The target is ketosteroid isomerase from Cyanobacteriota.

Target sequence: MPEASVQTLRVAEVAFQAFTQGLASGEWSPFLDQLSDDFTFWFPAGSFKGLNHGKEKAKAFFELASSLFPEGLTLTILQVVSNSTTVVFEVRSSGLMAGHPYENQAAIAFDVRDNKICAYREYLGVVFQLGQ

Starting minibinder sequence: GLRIDDKYYLFSRKLPSGEFQAAISNDPKDEEAAFAGGDSKVVSSPAELARWIFDGLPERDVEVDSNLIFLEVLDVAGQ

Here is the predicted structure of the unmutated complex.
Amino acid sequence: MPEASVQTLRVAEVAFQAFTQGLASGEWSPFLDQLSDDFTFWFPAGSFKGLNHGKEKAKAFFELASSLFPEGLTLTILQVVSNSTTVVFEVRSSGLMAGHPYENQAAIAFDVRDNKICAYREYLGVVFQLGQ
Amino acid sequence: GLRIDDKYYLFSRKLPSGEFQAAISNDPKDEEAAFAGGDSKVVSSPAELARWIFDGLPERDVEVDSNLIFLEVLDVAGQ
Repeated sequence: MPEASVQTLRVAEVAFQAFTQGLASGEWSPFLDQLSDDFTFWFPAGSFKGLNHGKEKAKAFFELASSLFPEGLTLTILQVVSNSTTVVFEVRSSGLMAGHPYENQAAIAFDVRDNKICAYREYLGVVFQLGQ
Repeated sequence: GLRIDDKYYLFSRKLPSGEFQAAISNDPKDEEAAFAGGDSKVVSSPAELARWIFDGLPERDVEVDSNLIFLEVLDVAGQ
């Protein structure tokens, strides 16, 4: 891999581990510390649809999301794809929302600049299981 | 409202108090009647909102993608 791609991947993987701990435990400060001051996040639906600016709004979003999984949401990495500035984590998530099984597949993209995550984009998949 | 099967619709909202309300109804046209009806609930948190919605599905023989419930609750709570 090019040297810049190796550094991008390393920064993103450290941030992604903090992100997974945020979903598992509700502790978001380690992830928020990896974000640039001009951080943005993109989400496809609802009150957070589109581009959202700043760490304060990011904190509100991530805390709200993890609050719906009081026993934690577990992420499994299915694939990682990267170039010199972006790392995409293809993931499966699973847990309990209000005692009910929750499953999701998503692609989560991190843009890296100056050893910080400057952008987050989440593309949600729909998981359908026959015979439930 | 969100259509959750052939027969039922889910209505949810954030109240001026900061509380949350949900209702399940078979009438897509009258949100206020759904909230005023017997199949509605005011709760104090997004997690309690999700719980009430999920707890109401089995008695109506409703199966719904949990991602739709997650997105509905996230939307309402983020307002």

All structures here, and all gains, losses and neutral effects, are computed rather than measured.

## Variant 1: S66M and N67M

Q: In binder helix 3, S66 rests on target Y102, while N67 touches target Y102 and N104 and hydrogen-bonds to Y102 and the E103 backbone. What happens to predicted affinity when S66M and N67M are introduced?

A: It falls, so the starting design remains the parent sequence, the best so far. M66 touches target H100 and Y102, and M67 shifts to target L124 and V126. Methionine cannot replace asparagine's hydrogen bonds, a plausible cost, though either substitution could be responsible.

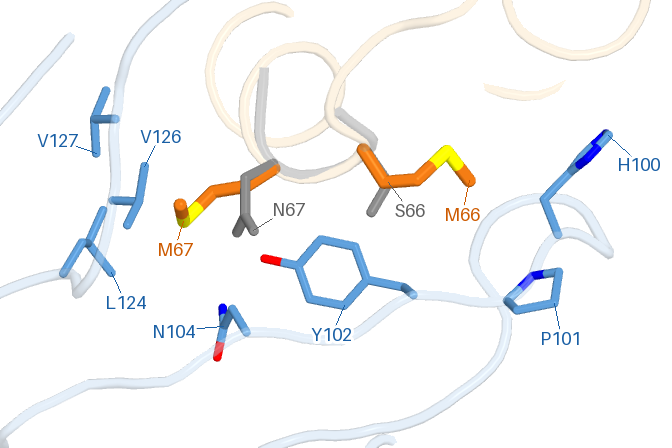
S66M and N67M near target H100, Y102, N104, L124 and V126, with old side chains gray, new ones orange and target residues blue. In every panel, a dashed line is a polar contact in that particular model; the text goes by what most predictions agree on, which may be fewer bonds.

## Variant 2: S66M

Q: Binder S66 lies against target Y102. Is S66M alone a gain, a loss or neutral for predicted binding?

A: A loss. M66 still touches Y102, but binder N67 trades its backbone partner, target E103, for G125, and binder D65 and L68 pick up target V127 and V126, respectively. The longer side chain may nudge this end of the helix into a poorer fit, despite the added contacts.

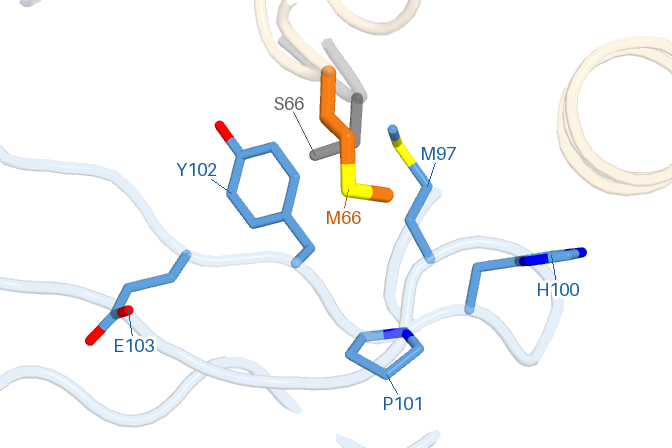
S66M beside target H100, P101, Y102 and E103.

## Variant 3: N67R

Q: Binder N67 sits against target Y102 and N104, hydrogen-bonding to Y102 and the E103 backbone. How does N67R stack up against the parent sequence on predicted binding?

A: Ahead of it, and N67R is carried forward. Arginine keeps the packing and now hydrogen-bonds to target N104 and the G125 backbone, while binder S66 gains a bond to the target P101 backbone. A long side chain tipped with hydrogen-bond donors seems well suited to reaching these acceptors.

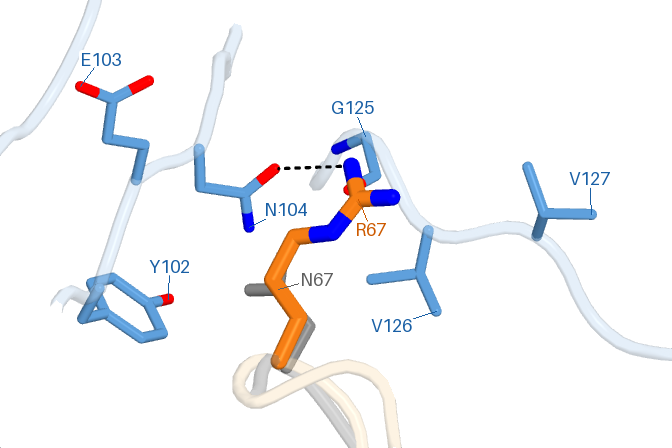
N67R among target Y102, E103, N104 and G125.

## Variant 4: R51K and D55N

Q: In binder helix 2, R51 leans on target A98, and D55 has no lasting target contact. Should I prioritize R51K with D55N when choosing binders to make?

A: There is no particular reason to: predicted binding is about unchanged, and the parent sequence stays. K51 only grazes A98, and N55 finds no partner. Neither original side chain appears essential in this setting.

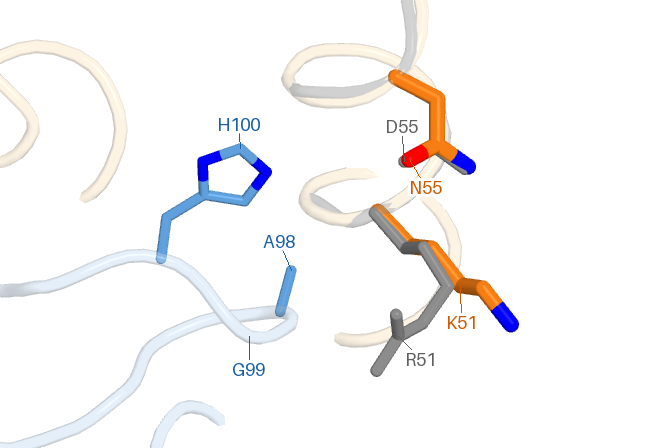
R51K and D55N near target A98, G99 and H100.

## Variant 5: R51L and L74W

Q: Binder R51 touches target A98, and L74 in helix 3 nestles against target F43, L64 and A65. Is complex formation predicted to be favoured or disfavoured by R51L with L74W?

A: Disfavoured. L51 retains A98, while W74 adds target F61 and L68 and a hydrogen bond to the A45 backbone. However, binder P46 loses target L64, binder L71 loses target F43, and binder D75 loses a bond to the target S47 backbone. The bulky indole may displace its neighbours, though its effect is not separated from that of R51L.

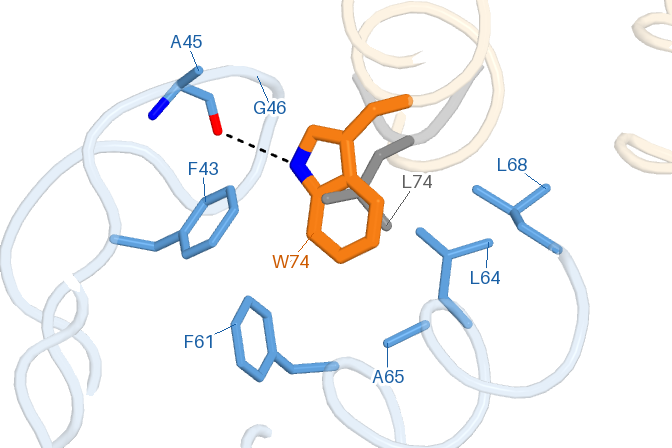
L74W among target F43, A45, F61, L64, A65 and L68.

## Variant 6: A47R and S66Y

Q: Binder A47 in helix 2 brushes target S67 and L68, while binder S66 hydrogen-bonds to the target P101 backbone. What do A47R and S66Y do to computed affinity?

A: It drops. R47 reaches target S67 and P70, bonding to the S67 backbone, and Y66 exchanges the P101 bond for contact with target H100. Together with S66M, this suggests that position 66 has little room, although A47R may contribute.

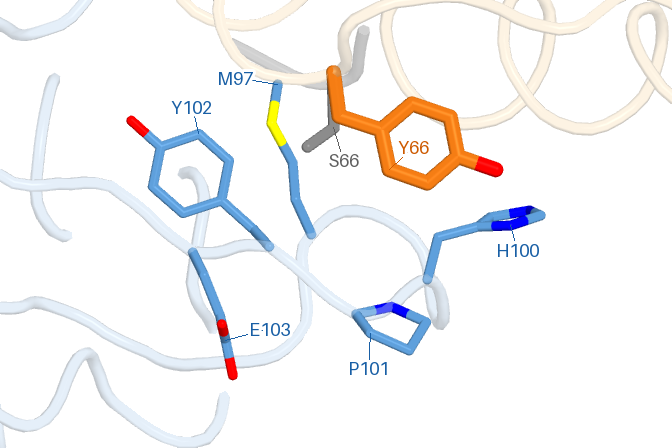
S66Y beside target H100, P101 and Y102.

## Variant 7: R51V, L74Y and A77V

Q: Binder R51 meets target A98. In helix 3, L74 meets target F43, L64 and A65, and A77 also touches L64. Would you label R51V, L74Y and A77V together a predicted gain, loss or neutral change?

A: A loss. Both valines keep the old partners. Y74 leaves target F43, adds F48, F61 and L68, and hydrogen-bonds to the F61 and A65 backbones. This hydrophobic patch may fit leucine better than a ring with a polar tip, but valine's low helix propensity could also be to blame.

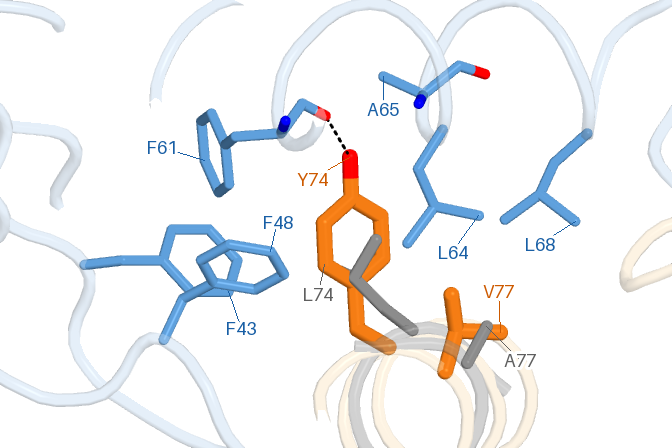
L74Y and A77V near target F43, F48, F61, L64 and A65.

## Variant 8: R51Y, F54R and F70R

Q: In binder helix 2, R51 touches target A98 and F54 touches target M97 and H100. Binder F70, in helix 3, sits among target L68, F69, M97 and Y102. How does a variant with R51Y, F54R and F70R compare with the parent sequence on modelled binding?

A: Far behind it. Y51 keeps A98, but R54 loses M97, and R70 loses target L68 while forming a hydrogen bond to Y102 and a salt bridge with target E122. These bonds probably cannot repay the cost of putting charge into a hydrophobic site, though no one substitution is isolated.

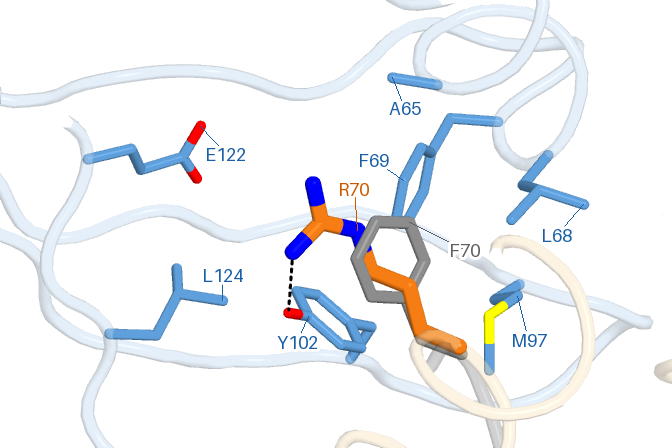
F70R among target L68, F69, M97, Y102 and E122.

## Variant 9: F70D

Q: The ring of binder F70 contacts target L68, F69, M97 and Y102. Does F70D deserve priority among binders to make?

A: No, predicted binding falls sharply. The variant cannot be placed reliably on the target, so there are no new contacts to read. Aspartate is short and costly to strip of water, which likely makes it a poor replacement for a ring among nonpolar neighbours.

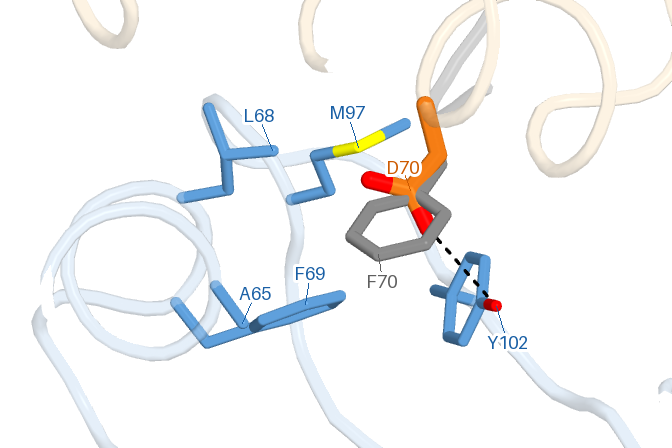
F70D with target L68, F69, M97 and Y102.

## Variant 10: F54L and L68I

Q: Binder F54 lies on target M97 and H100, and binder L68 in helix 3 touches target F128. Do F54L and L68I favour or disfavour the modelled complex?

A: They favour it, and both join the parent sequence. L54 keeps M97 and H100, while I68 merely skims target V127. Binder D55 gains a hydrogen bond to H100, and binder R67 settles against target G125. The smaller leucine may let D55 approach H100 while preserving hydrophobic contact, but the credit belongs to the pair.

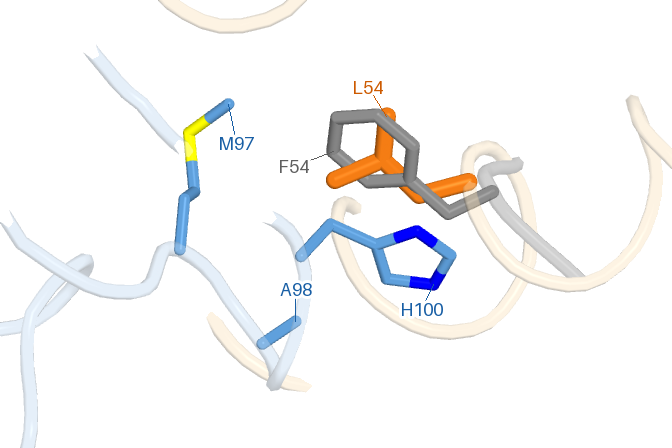
F54L beside target M97, A98 and H100.

## Variant 11: R67F, I68V and L74F

Q: Binder R67 spans target Y102, E103, N104, G125 and V126, hydrogen-bonding to N104 and the G125 backbone. Binder I68 skims target V127, and binder L74 touches target F43, L64 and A65. What happens to expected affinity with R67F, I68V and L74F?

A: It falls. F67 touches target Y102, N104 and L124 without hydrogen bonds, and V68 has no stable partner. F74 adds target F48 and F61, but binder L71 loses F43. The missing bonds at 67 and crowding at 74 are both plausible causes.

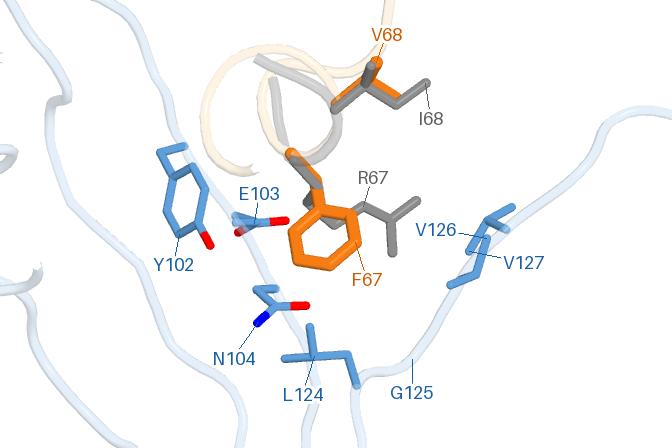
R67F and I68V near target Y102, N104, L124, G125 and V127.

## Variant 12: A50R and L54A

Q: In binder helix 2, A50 lightly contacts target M97 and A98, and L54 rests on target M97 and H100. Is A50R with L54A a gain, a loss or neutral for computed binding?

A: A large loss, with no dependable model of the complex. Alanine may remove useful hydrophobic cover from M97 and H100, or arginine may be too large and charged for position 50. This variant cannot distinguish the two.

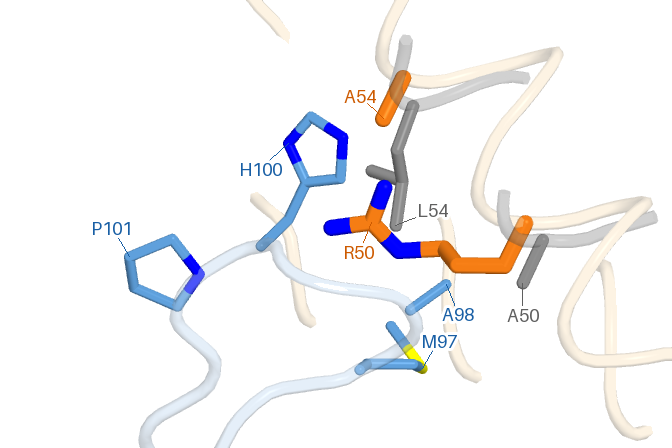
A50R and L54A with target M97, A98 and H100.

## Variant 13: A47V

Q: Binder A47 only just reaches target S67, L68 and A98. Where does A47V stand against the parent sequence on predicted binding?

A: Ahead, and it becomes the new parent sequence. V47 packs against target L68, P70 and A98. Its two extra methyl groups probably fill a shallow nonpolar hollow, which the long, charged arginine of variant 6 may have suited less well.

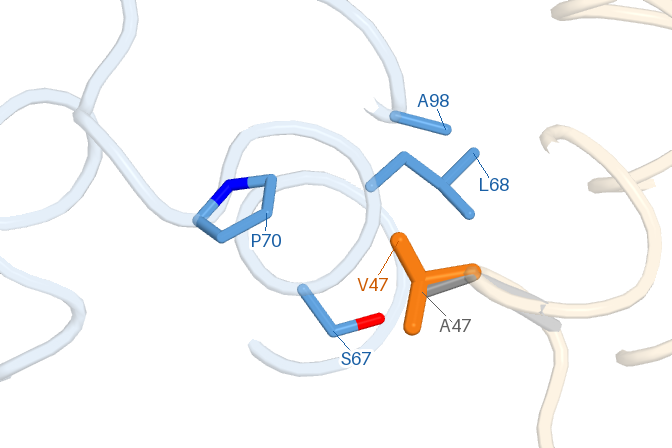
A47V among target S67, L68, P70 and A98.

## Variant 14: W52F and G56S

Q: Binder W52 and G56, both in helix 2, make no persistent contact with the target. Should I move W52F with G56S up my list?

A: There is little reason to, since predicted binding hardly changes, and the parent sequence is kept. Neither new residue engages the target, which likely explains the result. Binder R3 gains packing and a hydrogen bond at target Q132, without evident benefit.

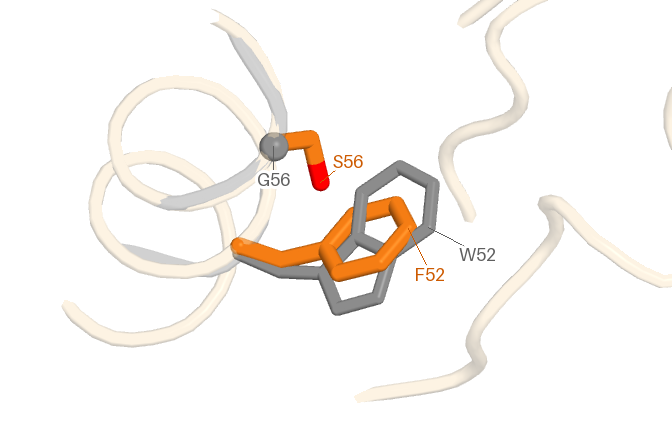
W52F and G56S, with no target residue near enough to draw.

## Variant 15: G38P

Q: Binder G38 lies in a loop and has no regular partner on the target. Is complex formation expected to be favoured or disfavoured by G38P?

A: Neither, and the substitution is left behind. P38 also stays clear of the target. Proline restricts the backbone far more than glycine does, but that seems to matter little this far from the interface.

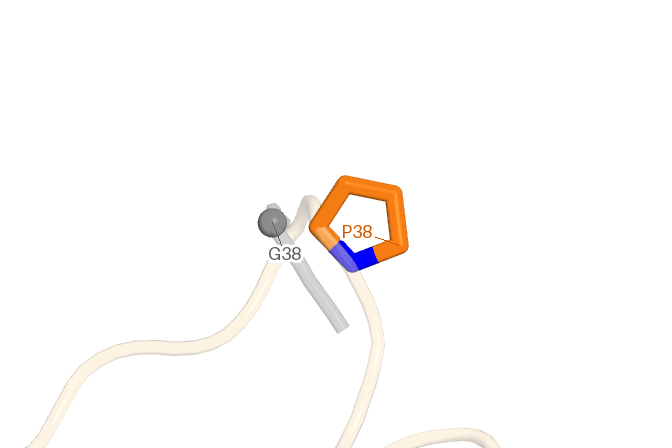
G38P, with no target residue within drawing range.

## Variant 16: G1P, P58A and S66P

Q: Binder G1, at the N-terminus, and P58, in helix 2, lack stable target contacts, while S66 now only brushes target M97, P101, Y102 and E103. How does predicted affinity respond to G1P, P58A and S66P?

A: It rises, and all three enter the parent sequence. P66 packs against target Y102, whereas P1 and A58 remain unengaged. Proline is compact and often suits the first turn of a helix, so it may steady helix 3 here, though the other substitutions could share in the gain.

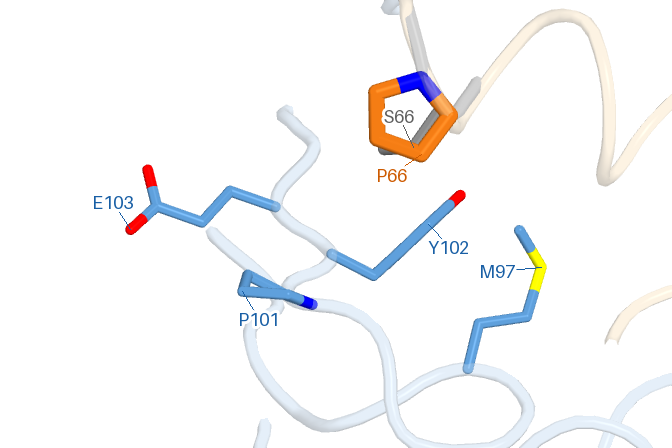
S66P beside target M97, P101, Y102 and E103.

## Variant 17: D65W

Q: Binder D65, in the loop before helix 3, makes glancing contact with target V126. Does D65W count as a gain, a loss or neutral for modelled binding?

A: A loss. W65 finds no steady place on the target, and binder R67 loses its hydrogen bond to the target G125 backbone. Aspartate often stabilizes the start of a helix, so replacing it may unsettle the segment carrying R67.

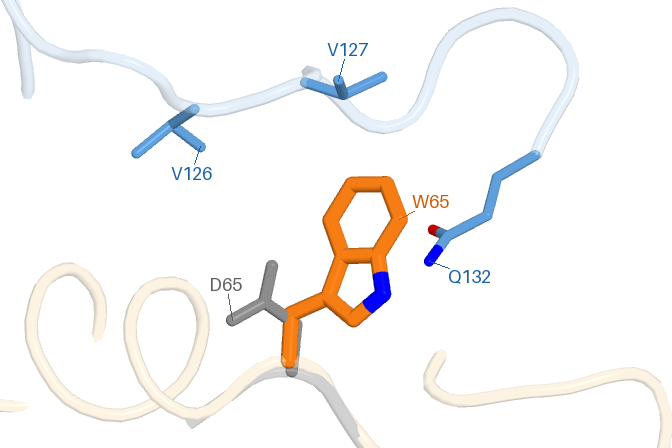
D65W near target V126, V127 and Q132.

## Variant 18: P66A

Q: Binder P66 rests on target Y102. How does P66A measure up to the parent sequence on predicted binding?

A: Roughly level, so proline stays. A66 touches Y102 as well. Given the poorer methionine and tyrosine variants, small size seems to matter more here than proline's rigidity.

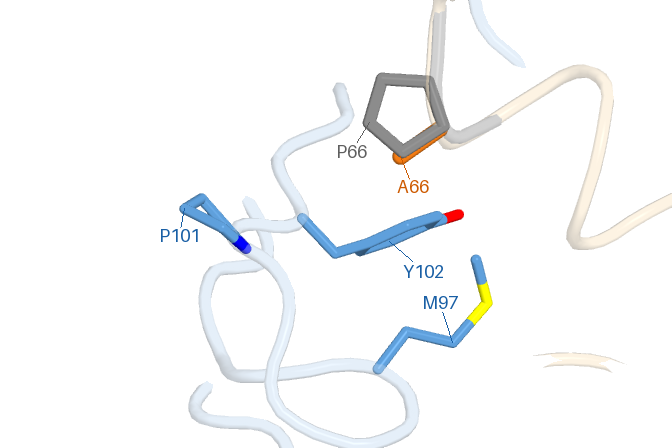
P66A beside target M97, P101 and Y102.

## Variant 19: L54F and Q79R

Q: In the current parent sequence, binder L54 contacts target H100, and the C-terminal Q79 grazes target S47. Should I prioritize L54F with Q79R?

A: No, predicted binding falls. F54 touches target M97 as well as H100, and R79 still only grazes S47. Meanwhile, binder D55 loses its bond to H100, and binder V47 and P66 lose target L68 and Y102, respectively. This mirrors variant 10 and suggests that the ring holds nearby residues off the target, although position 54 never changes alone.

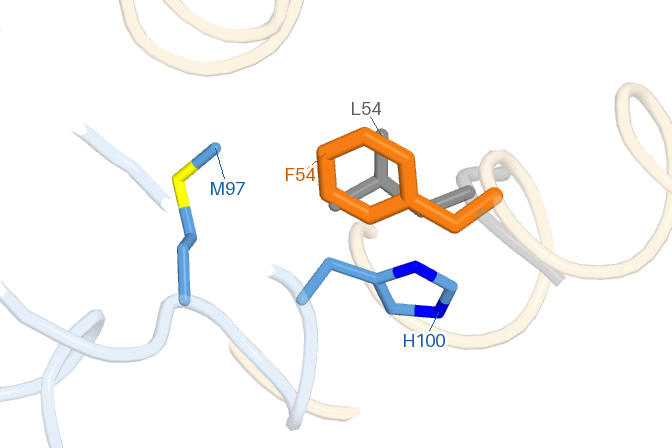
L54F beside target M97 and H100.

## What this target wants from a binder

The best design overall carries G1P, A47V, F54L, P58A, S66P, N67R and L68I. It is predicted to bind far better than the starting design, and its interface is modelled with confidence.

Final sequence: PLRIDDKYYLFSRKLPSGEFQAAISNDPKDEEAAFAGGDSKVVSSPVELARWILDGLAERDVEVDPRIIFLEVLDVAGQ

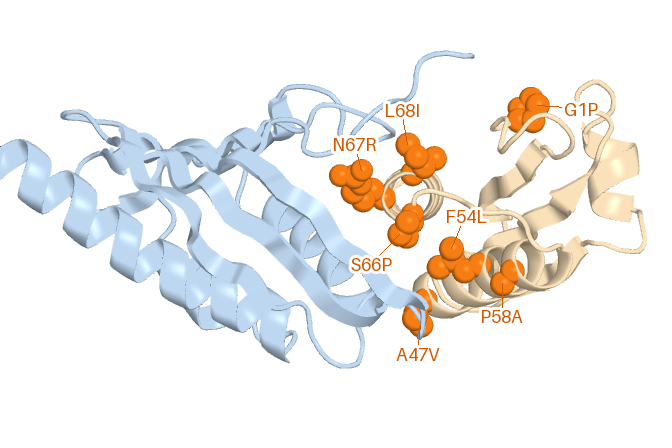
The whole final complex, with the target pale blue, the binder pale orange and side chains that differ from the start as orange spheres.

The predictions favour a hydrophobic face on binder helix 3, centred on F70 against target A65, L68, F69, M97 and Y102, and on L74 against target F43, L64 and A65. Binder I69, L71, V73 and A77 extend this face. Polar contacts flank it: binder R67 hydrogen-bonds to target N104 and the G125 backbone, and binder D75, which is never varied, bonds to target S47. Position 66 does well with a small residue, proline or alanine, against target Y102.

On helix 2, the predictions favour moderately sized aliphatic residues: valine at 47 against target L68, P70 and A98, and leucine at 54 against target H100, with binder D55 bonding to the same histidine. Binder P46 and R51 add contacts with target L64 and A98, respectively.

They argue most clearly against charge at binder position 70, and also against bulk at 66 and tryptophan at 65. Aromatic rings at 74, nonpolar residues at 67, and alanine or arginine at 54 look unfavourable too, though that evidence comes from combined substitutions. Extra contacts from a larger side chain are a poor guide on their own, and the predictions tend to favour residues that fit while leaving their neighbours' contacts intact.